An antibody Fv against a HicB family protein from Chloroherpeton thalassium

The target is a HicB family protein from Chloroherpeton thalassium, and the sequence shown may be one domain of it.

Target: MIPSLFFNKTYIIMKLIIEKDGEGYLAKIEGHENLFAFAYSEKEAIIELKNVVEMIMDYHLEQINEERIIRNRLISTVEKYAVQV

Starting antibody Fv, heavy chain (H:) and light chain (L:), each numbered sequentially from its first residue: VH: QVQLQESGPGLVKPSETLSLTCTVSGGSISSRGAYWGWIRQPPGKGLEWIGSIDSSGSTYYNPSLKSRVTISVDTSKNQFSLKMNSMTAADTAVYYCAREYSSPSSGSYYSLKNMIPYWGQGTLVTVSS VL: QSALTQPPSVSGAPGQRVAISCTGSSANIGRYSGVHWYQQLPRTAPKLLIYGASFRPSGVPDRFSGSQSGTSASLVITGLQPEDEADYFCQSYDYSSGTVVFGTGTKVTVL

Co-folded model of the target and the binder:
């Protein structure tokens, strides 16, 4: 699986599902059972789900930036060895 | 990437106040969605959450500790701090600062609450006379 | 407040499968909450291993997997390796007390 799909300007279609659940509402992303929020109003459940999605996206972006830094350090190291020849 | 480093005394006398500071580098303490937490671990034992502070200054404390704990943030120094009063031998532990992902919880629930991807190295605090 | 309950220890030979349970209540492990898992190697800080019940951070091998059902969560390690010998903690949020709660911890021993 190539994680670069997030970064090739490919749109990710996320189907939002809102269900009544007891006295409140469960908002979730179809196919991503771990991305959900619950609240006693529909509006609040949607807002909290947006916050959950934003948190995981921010976390993923931080991981991608770390990988870029590591790659740049490897390239710099290889260039140093090439000069020593 | 975000890095955290605890600083403060390793030895505290009984009944005195512990004061620890966590310096945040590689990121802003004001980052959206960030909570800044303190967790401790007595030697050979489990983890106990002490409390957290968000970038707006709202604090969240473990109910069992809240009467003697104060967490604060200094955005100009990119630091947050822990004060714990009335230290006893039972408070001897490794103290960790951490970055958490969270949001205020008032009538809502969600799947990623208080996820803790970034931890400091920890600092041992011994309470002894 | 109350800790989440884990077995004190589990063991397995290299290559085998071990499972670690994490048991709570509807207030902290339930329909509306997620469970996170941490690996703690000797004399080091905990490291996020699984979040939101089953997501793996970058760099965590796929032999680690998590699941959640009812008021319990489970961490499974397949293909057990010597470097997996560590303490493992689950963690959630207890909505009734407003407390971040950790499990009691499980020592994994590789035989």
């Amino acid at each position: 699986m190539i994680p670069s799909l997030f970064f090739n300007k490919t749109y990710i279609i996320m189907k939002l599902i809102i269900e009544k659940d007891g006295e409140g509402y469960l908002a979730k992303i179809e196919g991503h059972e771990n991305l959900f929020a619950f609240a006693y109003s529909e509006k609040e459940a949607i807002i909290e789900l947006k916050n959950v999605v934003e948190m995981i996206m921010d976390y993923h972006l931080e991981q991608i930036n770390e990988e870029r830094i590591i790659r740049n350090r490897l390239i710099s190291t290889v260039e140093k060895y090439a000069v020593q020849v | 990437q975000v890095q955290l480093q605890e600083s403060g005394p390793g030895l505290v006398k009984p009944s005195e106040t512990l004061s620890l500071t966590c310096t945040v580098s590689g990121g802003s303490i004001s980052s959206r969605g960030a909570y800044w937490g303190w967790i401790r671990q007595p030697p050979g034992k489990g983890l106990e959450w002490i409390g957290s502070i968000d970038s707006s200054g709202s604090t969240y404390y473990n109910p069992s500790l809240k009467s003697r704990v104060t967490i604060s943030v200094d955005t100009s120094k990119n630091q947050f701090s822990l004060k714990m009063n009335s230290m006893t031998a039972a408070d001897t532990a490794v103290y960790y600062c951490a970055r958490e992902y969270s949001s205020p919880s008032s009538g809502s629930y969600y799947s990623l609450k208080n996820m803790i991807p970034y931890w400091g190295q920890g600092t041992l605090v011994t309470v002894s006379s | 407040q109350s800790a989440l309950t884990q077995p004190p220890s589990v063991s397995g030979a290299p290559g085998q499968r071990v499972a670690i349970s994490c048991t709570g209540s509807s207030a902290n492990i339930g329909r509306y909450s997620g469970v996170h898992w941490y690996q703690q190697l000797p004399r080091t800080a905990p490291k996020l291993l699984i979040y939101g019940a089953s997501f793996r951070p970058s760099g965590v091998p796929d032999r680690f997997s998590g699941s959640q059902s009812g008021t319990s969560a489970s961490l499974v390690i397949t293909g057990l390796q010597p470097e997996d010998e560590a303490d493992y903690f689950c963690q959630s949020y207890d909505y009734s007390s407003g407390t971040v709660v950790f499990g009691t911890g499980t020592k994994v021993t590789v035989l």

Structures and outcomes alike are computed, not measured: every effect described here rests on how a structure prediction model scores the interface.

What happens with serine in place of L:Phe55, in the second light-chain loop (CDR-L2), where a large aromatic ring gives way to a small polar group? The change is predicted to be harmless, no better and no worse, so the starting design remains the running best. The phenylalanine lies against target Asn34, Leu35 and Ile56. The serine gives up that packing and forms a hydrogen bond to Asn34 instead, while the hydrogen bonds from L:Gly52 and L:Ser54 to the same asparagine disappear. A likely reading is that the ring's contacts are worth little here, since losing them costs nothing overall.

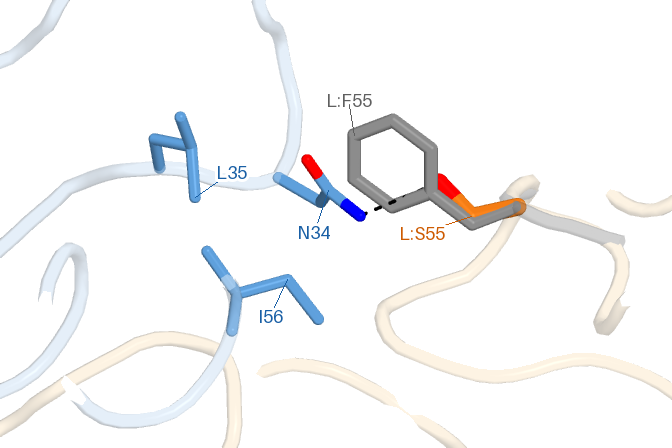
Close-up of serine in place of L:Phe55 with target Asn34, Leu35 and Ile56; the old side chain is gray, the new one orange and the target's residues blue. Here and below, any dashes link polar atoms that lie close in one sampled model; some don't hold up in repeat predictions, and the text doesn't count them.

Two positions further along the same loop, what does threonine in place of L:Pro57 do? By the score it is neither superior nor inferior, and the running best stays as it is. Proline makes only slight contact with target Tyr59, and threonine does the same. With so little touching the target before or after, a neutral result is unsurprising.

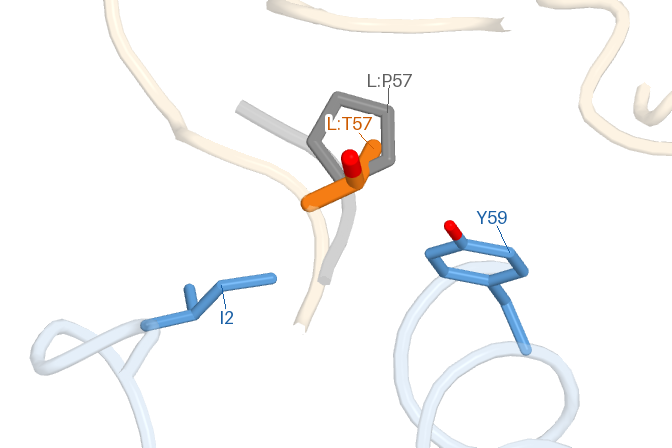
Close-up of threonine in place of L:Pro57, with target Ile2 and Tyr59.

Now the long third heavy-chain loop (CDR-H3): how does asparagine in place of H:Tyr110 fare, a compact amide for a big aromatic ring? It is predicted to improve binding, and it becomes part of the running best. The tyrosine packs against target Ala37, Val52 and Met55. The asparagine keeps Ala37 and Val52, loses Met55, and adds both packing and a hydrogen bond to Glu48. The gain probably comes from pairing a polar side chain with an acidic one, which the tyrosine was not doing.

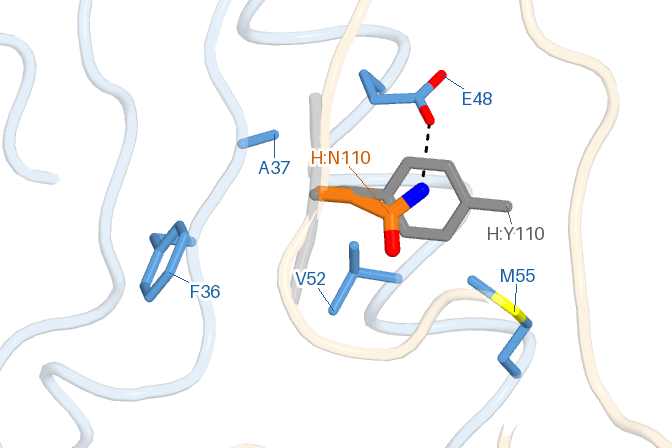
Close-up of asparagine in place of H:Tyr110, with target Phe36, Ala37, Glu48, Val52 and Met55.

In the first light-chain loop (CDR-L1), what does threonine in place of L:Ser33 do, a change that adds one methyl group and keeps the hydroxyl? It is superior by the score and is carried forward. The contacts do not say why: serine only grazes target Phe36, threonine does likewise, and no other contact is seen to shift. This gain is best remembered as a result without an explanation.

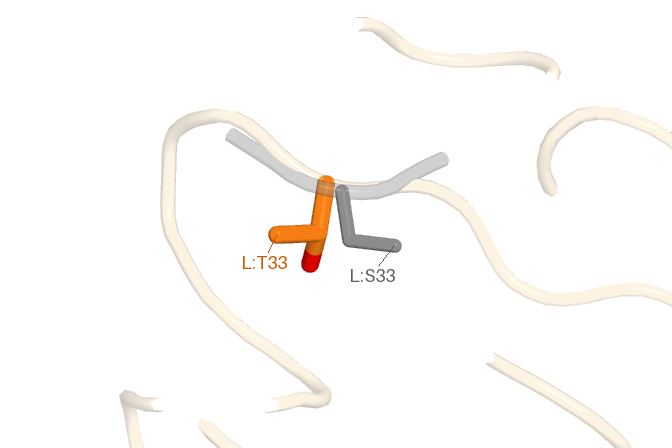
Close-up of threonine in place of L:Ser33; no target residue is close enough to be drawn.

Does it matter if serine stands in place of H:Asp54, in the second heavy-chain loop (CDR-H2), removing a negative charge? The change is expected neither to help nor to hurt, and the running best is kept. Neither the aspartate nor the serine holds a steady contact with the target. The side chain seems to sit too far from the interface for its charge to count for much.

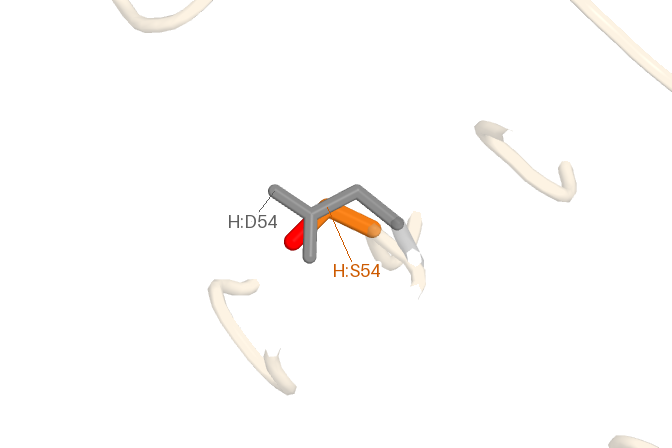
Close-up of serine in place of H:Asp54; no target residue is close enough to be drawn.

Back in CDR-L1, what follows from methionine in place of L:Tyr32, a flexible, nonpolar chain for an aromatic ring with a hydroxyl? This is predicted to be very harmful, and the change is dropped. The tyrosine makes a hydrogen bond to target Asp21 and packs on Asp21, Leu26 and Phe38. Methionine keeps only the packing on Phe38. Elsewhere, H:Ser103 loses target Asn51, H:Leu112 loses Leu35, and L:Gly52 loses its backbone hydrogen bond to Asn34. Methionine is greasy enough for Phe38 but has nothing to offer the charged Asp21, which may be much of the problem.

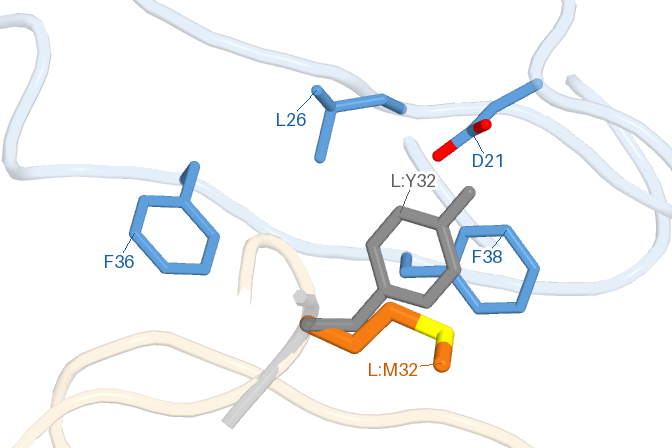
Close-up of methionine in place of L:Tyr32, with target Asp21, Leu26, Phe36 and Phe38.

L:Phe55 returns, this time with leucine in its place: still nonpolar, but smaller and not aromatic. How does it do? Binding is predicted to improve, and leucine joins the running best. In the running best the phenylalanine packs on target Asn34 and Leu35; leucine keeps only Asn34. Across the interface, H:Asn110 picks up Met55 and lets go of Ala37. Fewer local contacts with a better result suggests that a nonpolar side chain of moderate size suits this spot, whereas the serine, which is smaller but polar, brought no gain.

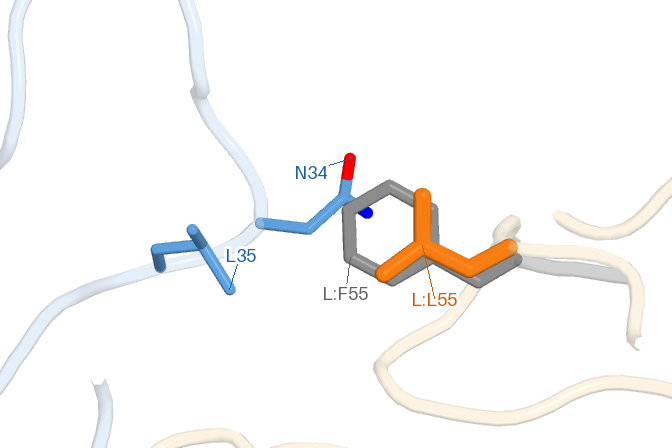
Close-up of leucine in place of L:Phe55, with target Asn34 and Leu35.

Would tyrosine in place of H:Ser108, in CDR-H3, make good use of its extra reach? It is inferior by the score, and serine stays. The serine packs on target Glu48. The tyrosine packs on both Glu44 and Glu48 and hydrogen-bonds to Glu44, while H:Tyr118 gains a hydrogen bond to Glu62. Against that, H:Ser103 loses Asn51 and H:Asn110 loses Met55. The new side chain finds partners of its own, so the likeliest cost is its bulk, which may unsettle its neighbors in the loop.

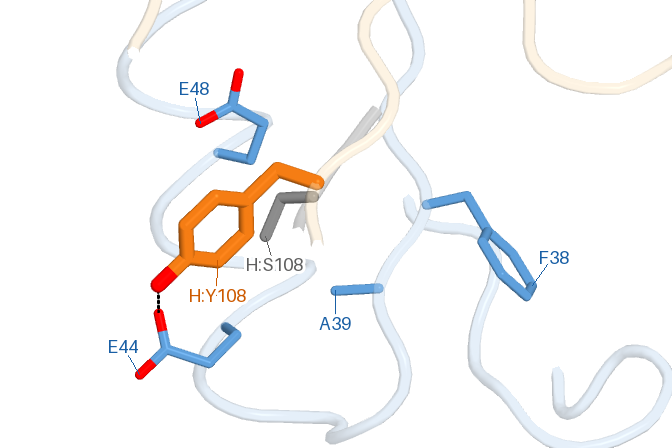
Close-up of tyrosine in place of H:Ser108, with target Phe38, Ala39, Glu44 and Glu48.

What if glycine takes the place of L:Ser54 in CDR-L2, leaving no side chain at all? The score hardly moves, and the running best is unchanged. The serine hydrogen-bonds to target Asn34, while the glycine only skims it. That hydrogen bond appears to be dispensable, in keeping with the serine at position 55, which also cost L:Ser54 this bond without a penalty.

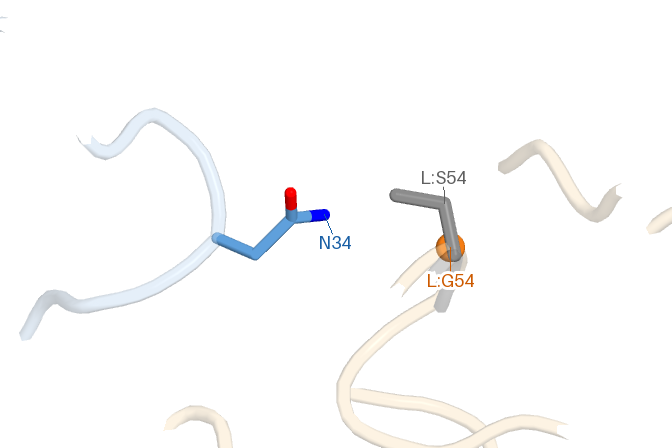
Close-up of glycine in place of L:Ser54, with target Asn34.

Threonine at L:57 has been seen already; what about phenylalanine in place of L:Pro57? This one is expected to hurt, so proline is retained. Proline just touches target Tyr59 and Gln63. Phenylalanine packs properly on Tyr59, and next to it L:Ser58 gains a backbone hydrogen bond to Tyr59 and a side-chain one to Gln63. Yet H:Asn110 loses Met55 and H:Pro117 loses Tyr59. Since threonine was tolerated, the trouble is probably the size of the ring rather than the absence of proline.

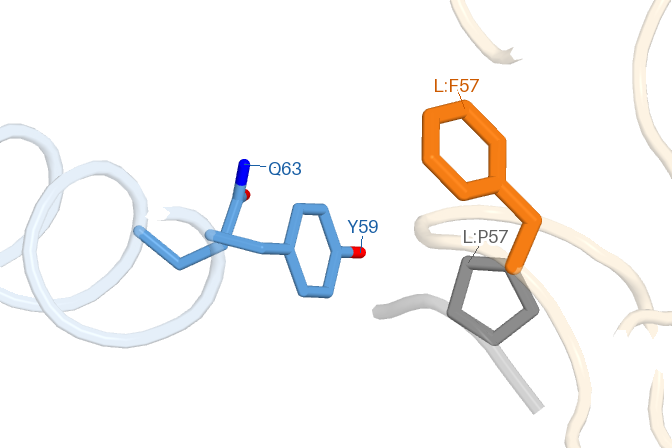
Close-up of phenylalanine in place of L:Pro57, with target Tyr59 and Gln63.

How does valine do in place of L:Tyr32, being small, branched and nonpolar? It is predicted to impair binding severely, and the tyrosine is kept. Valine holds on to target Phe38 but drops the hydrogen bond to Asp21 and the packing on Asp21 and Leu26. Several heavy-chain contacts rearrange too: H:Ser108 reaches Ala39, H:Asn110 trades Met55 for Ala37, H:Tyr118 gains a hydrogen bond to Glu62, H:Tyr101 loses Asp58 and H:Ser103 loses Asn51. As with methionine, a purely nonpolar side chain seems to answer only part of what this site asks.

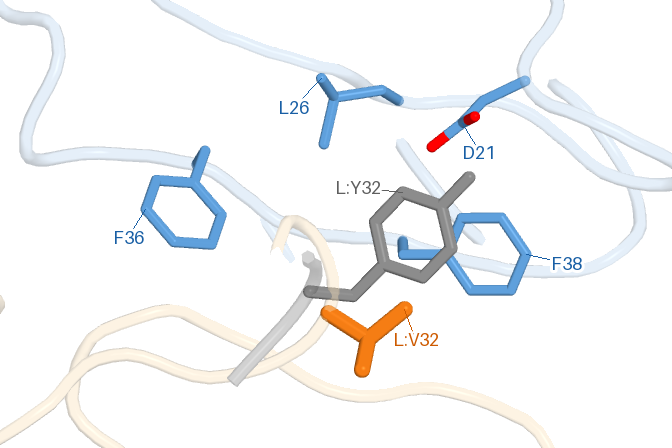
Close-up of valine in place of L:Tyr32, with target Asp21, Leu26, Phe36 and Phe38.

If Asp21 matters, could arginine in place of L:Tyr32 satisfy it with a positive charge? By the score it is far inferior, and the running best stands. Arginine does form a salt bridge with target Asp21, but it packs on Phe36 and no longer on Leu26 or Phe38. H:Ser103 loses Asn51, and H:Leu112 loses Leu35. So charge alone does not replace the tyrosine; the site probably wants a ring that is both polar at its edge and able to pack on nonpolar neighbors.

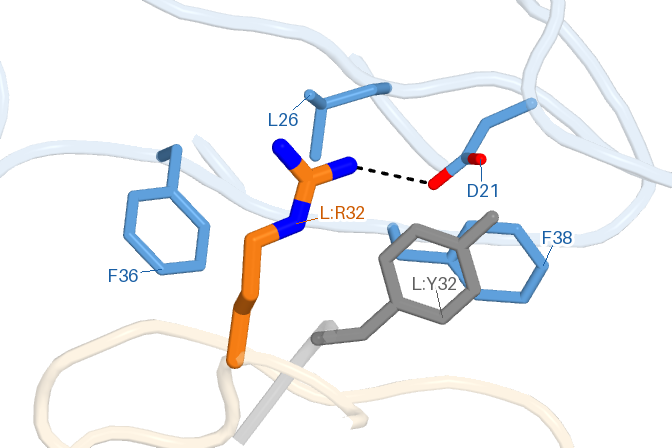
Close-up of arginine in place of L:Tyr32, with target Asp21, Leu26, Phe36 and Phe38.

In CDR-H3, what does phenylalanine in place of H:Tyr109 change, given that only a hydroxyl is removed? Nothing of note: the change is predicted to be harmless, and the running best is kept. Both residues pack on target Phe38, and both share a backbone-to-backbone hydrogen bond with it. The hydroxyl has no listed partner on the target, which fits its loss going unnoticed.

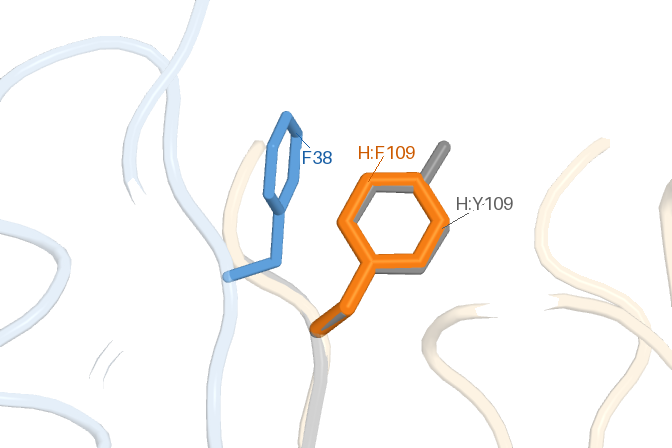
Close-up of phenylalanine in place of H:Tyr109, with target Phe38.

And the same swap elsewhere in the loop, phenylalanine in place of H:Tyr101? Here too the step comes out level, and the tyrosine remains. This time the hydroxyl does have a partner, a hydrogen bond to target Glu62, which the phenylalanine cannot make. The packing on Met55, Asp58 and Tyr59 survives, and H:Tyr118 now hydrogen-bonds to Glu62. That replacement bond may be what evens things out.

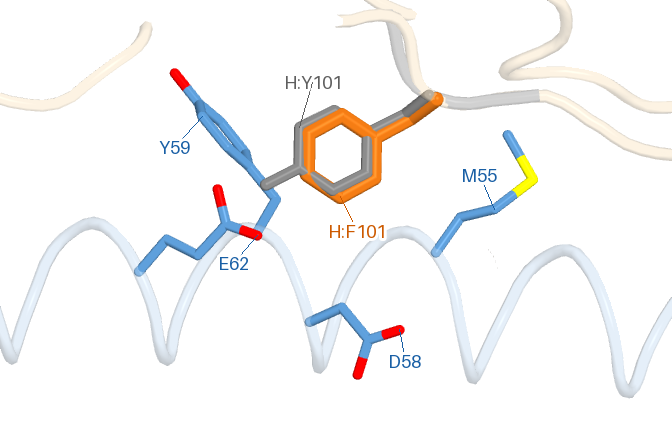
Close-up of phenylalanine in place of H:Tyr101, with target Met55, Asp58, Tyr59 and Glu62.

What does histidine in place of L:Ala53, in CDR-L2, bring with its larger, polar ring? No real difference is predicted, and alanine stays. The alanine only brushes target Asn34, whereas the histidine packs on Phe36. An added contact at the edge of an interface need not add predicted strength, and this one seems not to.

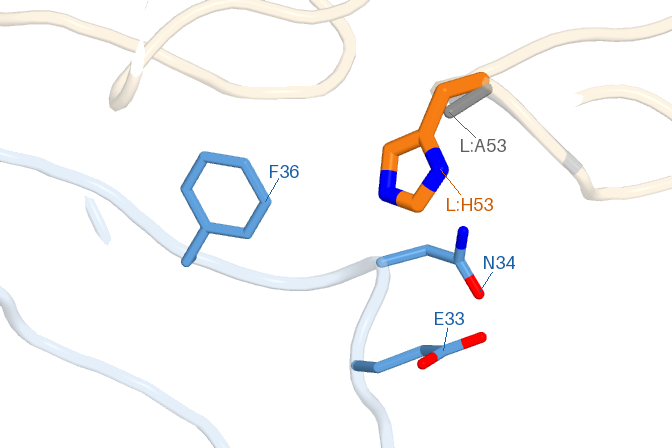
Close-up of histidine in place of L:Ala53, with target Glu33, Asn34 and Phe36.

How does tyrosine do in place of H:Arg99, near the start of CDR-H3, trading a positive charge for an aromatic ring? It is predicted to be harmful, and the arginine is kept. The arginine forms a salt bridge with target Glu62; the tyrosine has no steady contact with the target. Around it, H:Arg32 loses its salt bridge with Asp58, and H:Tyr101 leaves Asp58 and Tyr59 for a hydrogen bond to the backbone of Asn51. H:Asn110 gains Ala37 and H:Leu112 gains Met55, without making up the difference. Losing a positive charge that faces an acidic residue is the plainest likely cause.

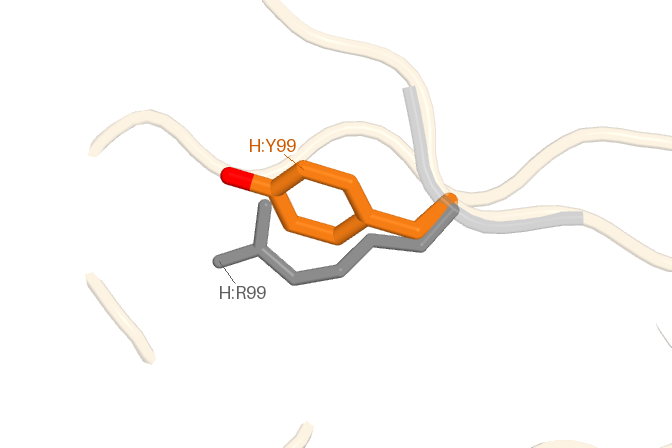
Close-up of tyrosine in place of H:Arg99, with the old binder laid onto the new pose; no target residue is close enough to be drawn.

Finally, does histidine in place of L:Ser58, at the end of CDR-L2, gain from its greater reach? It ranks level with the running best, which therefore stays as it is. The serine only lightly meets target Gln63 and Glu67, while the histidine packs on Glu67 and hydrogen-bonds to it. As at L:53, new contacts here bring no predicted benefit, and the contacts do not show why.

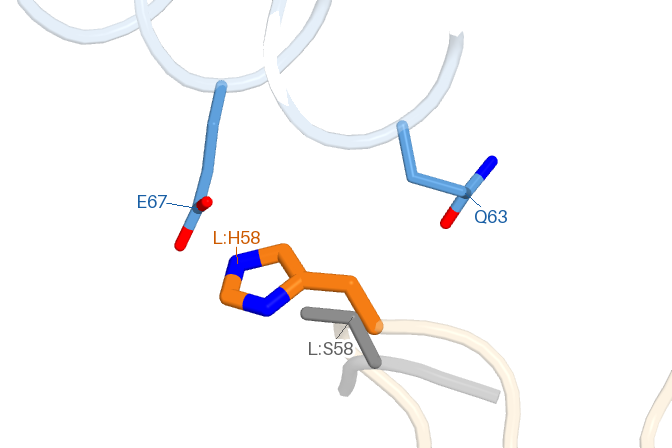
Close-up of histidine in place of L:Ser58, with target Gln63 and Glu67.

The overall best design therefore carries three changes, H:Asn110, L:Thr33 and L:Leu55, and is predicted to be far better than the start: VH: QVQLQESGPGLVKPSETLSLTCTVSGGSISSRGAYWGWIRQPPGKGLEWIGSIDSSGSTYYNPSLKSRVTISVDTSKNQFSLKMNSMTAADTAVYYCAREYSSPSSGSYNSLKNMIPYWGQGTLVTVSS VL: QSALTQPPSVSGAPGQRVAISCTGSSANIGRYTGVHWYQQLPRTAPKLLIYGASLRPSGVPDRFSGSQSGTSASLVITGLQPEDEADYFCQSYDYSSGTVVFGTGTKVTVL

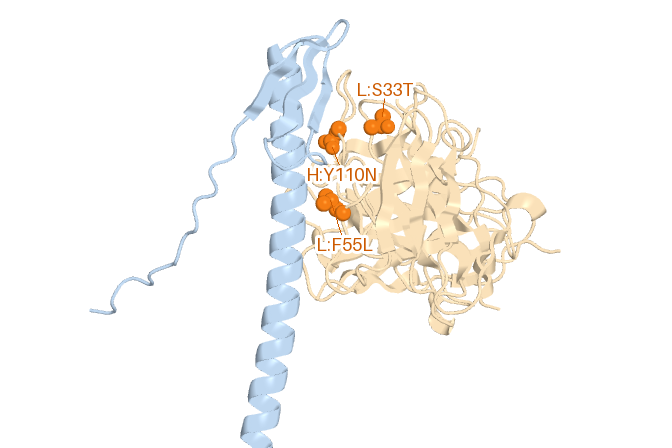
The whole final complex, with the target in pale blue, the binder in pale orange and the side chains that differ from the start as orange spheres.

What does this target want from a binder? Above all, the predictions favor tyrosine at L:32, where it meets Asp21, Leu26 and Phe38 together; methionine, valine and arginine each cover part of that and all fall far short. They also favor a positive charge at H:99, facing Glu62 on an acidic helical surface, although tyrosine is the only alternative tried. At H:110 they prefer asparagine, which can hydrogen-bond to Glu48, over a bulky tyrosine.

Size needs watching. Leucine is favored at L:55 over both phenylalanine and serine. Large aromatic side chains are best avoided at H:108 and L:57, where they make contacts of their own and still score worse. Threonine is favored at L:33, for reasons the contacts do not reveal.

Other positions look forgiving of the changes tried: H:54, L:53, L:54 and L:58, along with the hydroxyls of H:Tyr101 and H:Tyr109, whose rings keep packing without them. H:Ser111 on Phe36, H:Arg32 on Asp58 and L:Arg31 on Asp21 also belong to the predicted interface, but no change was tried there, so their importance remains open. The broader lesson is that counting contacts is a poor guide: what the predictions reward is a side chain whose size and polarity fit its spot without disturbing its neighbors.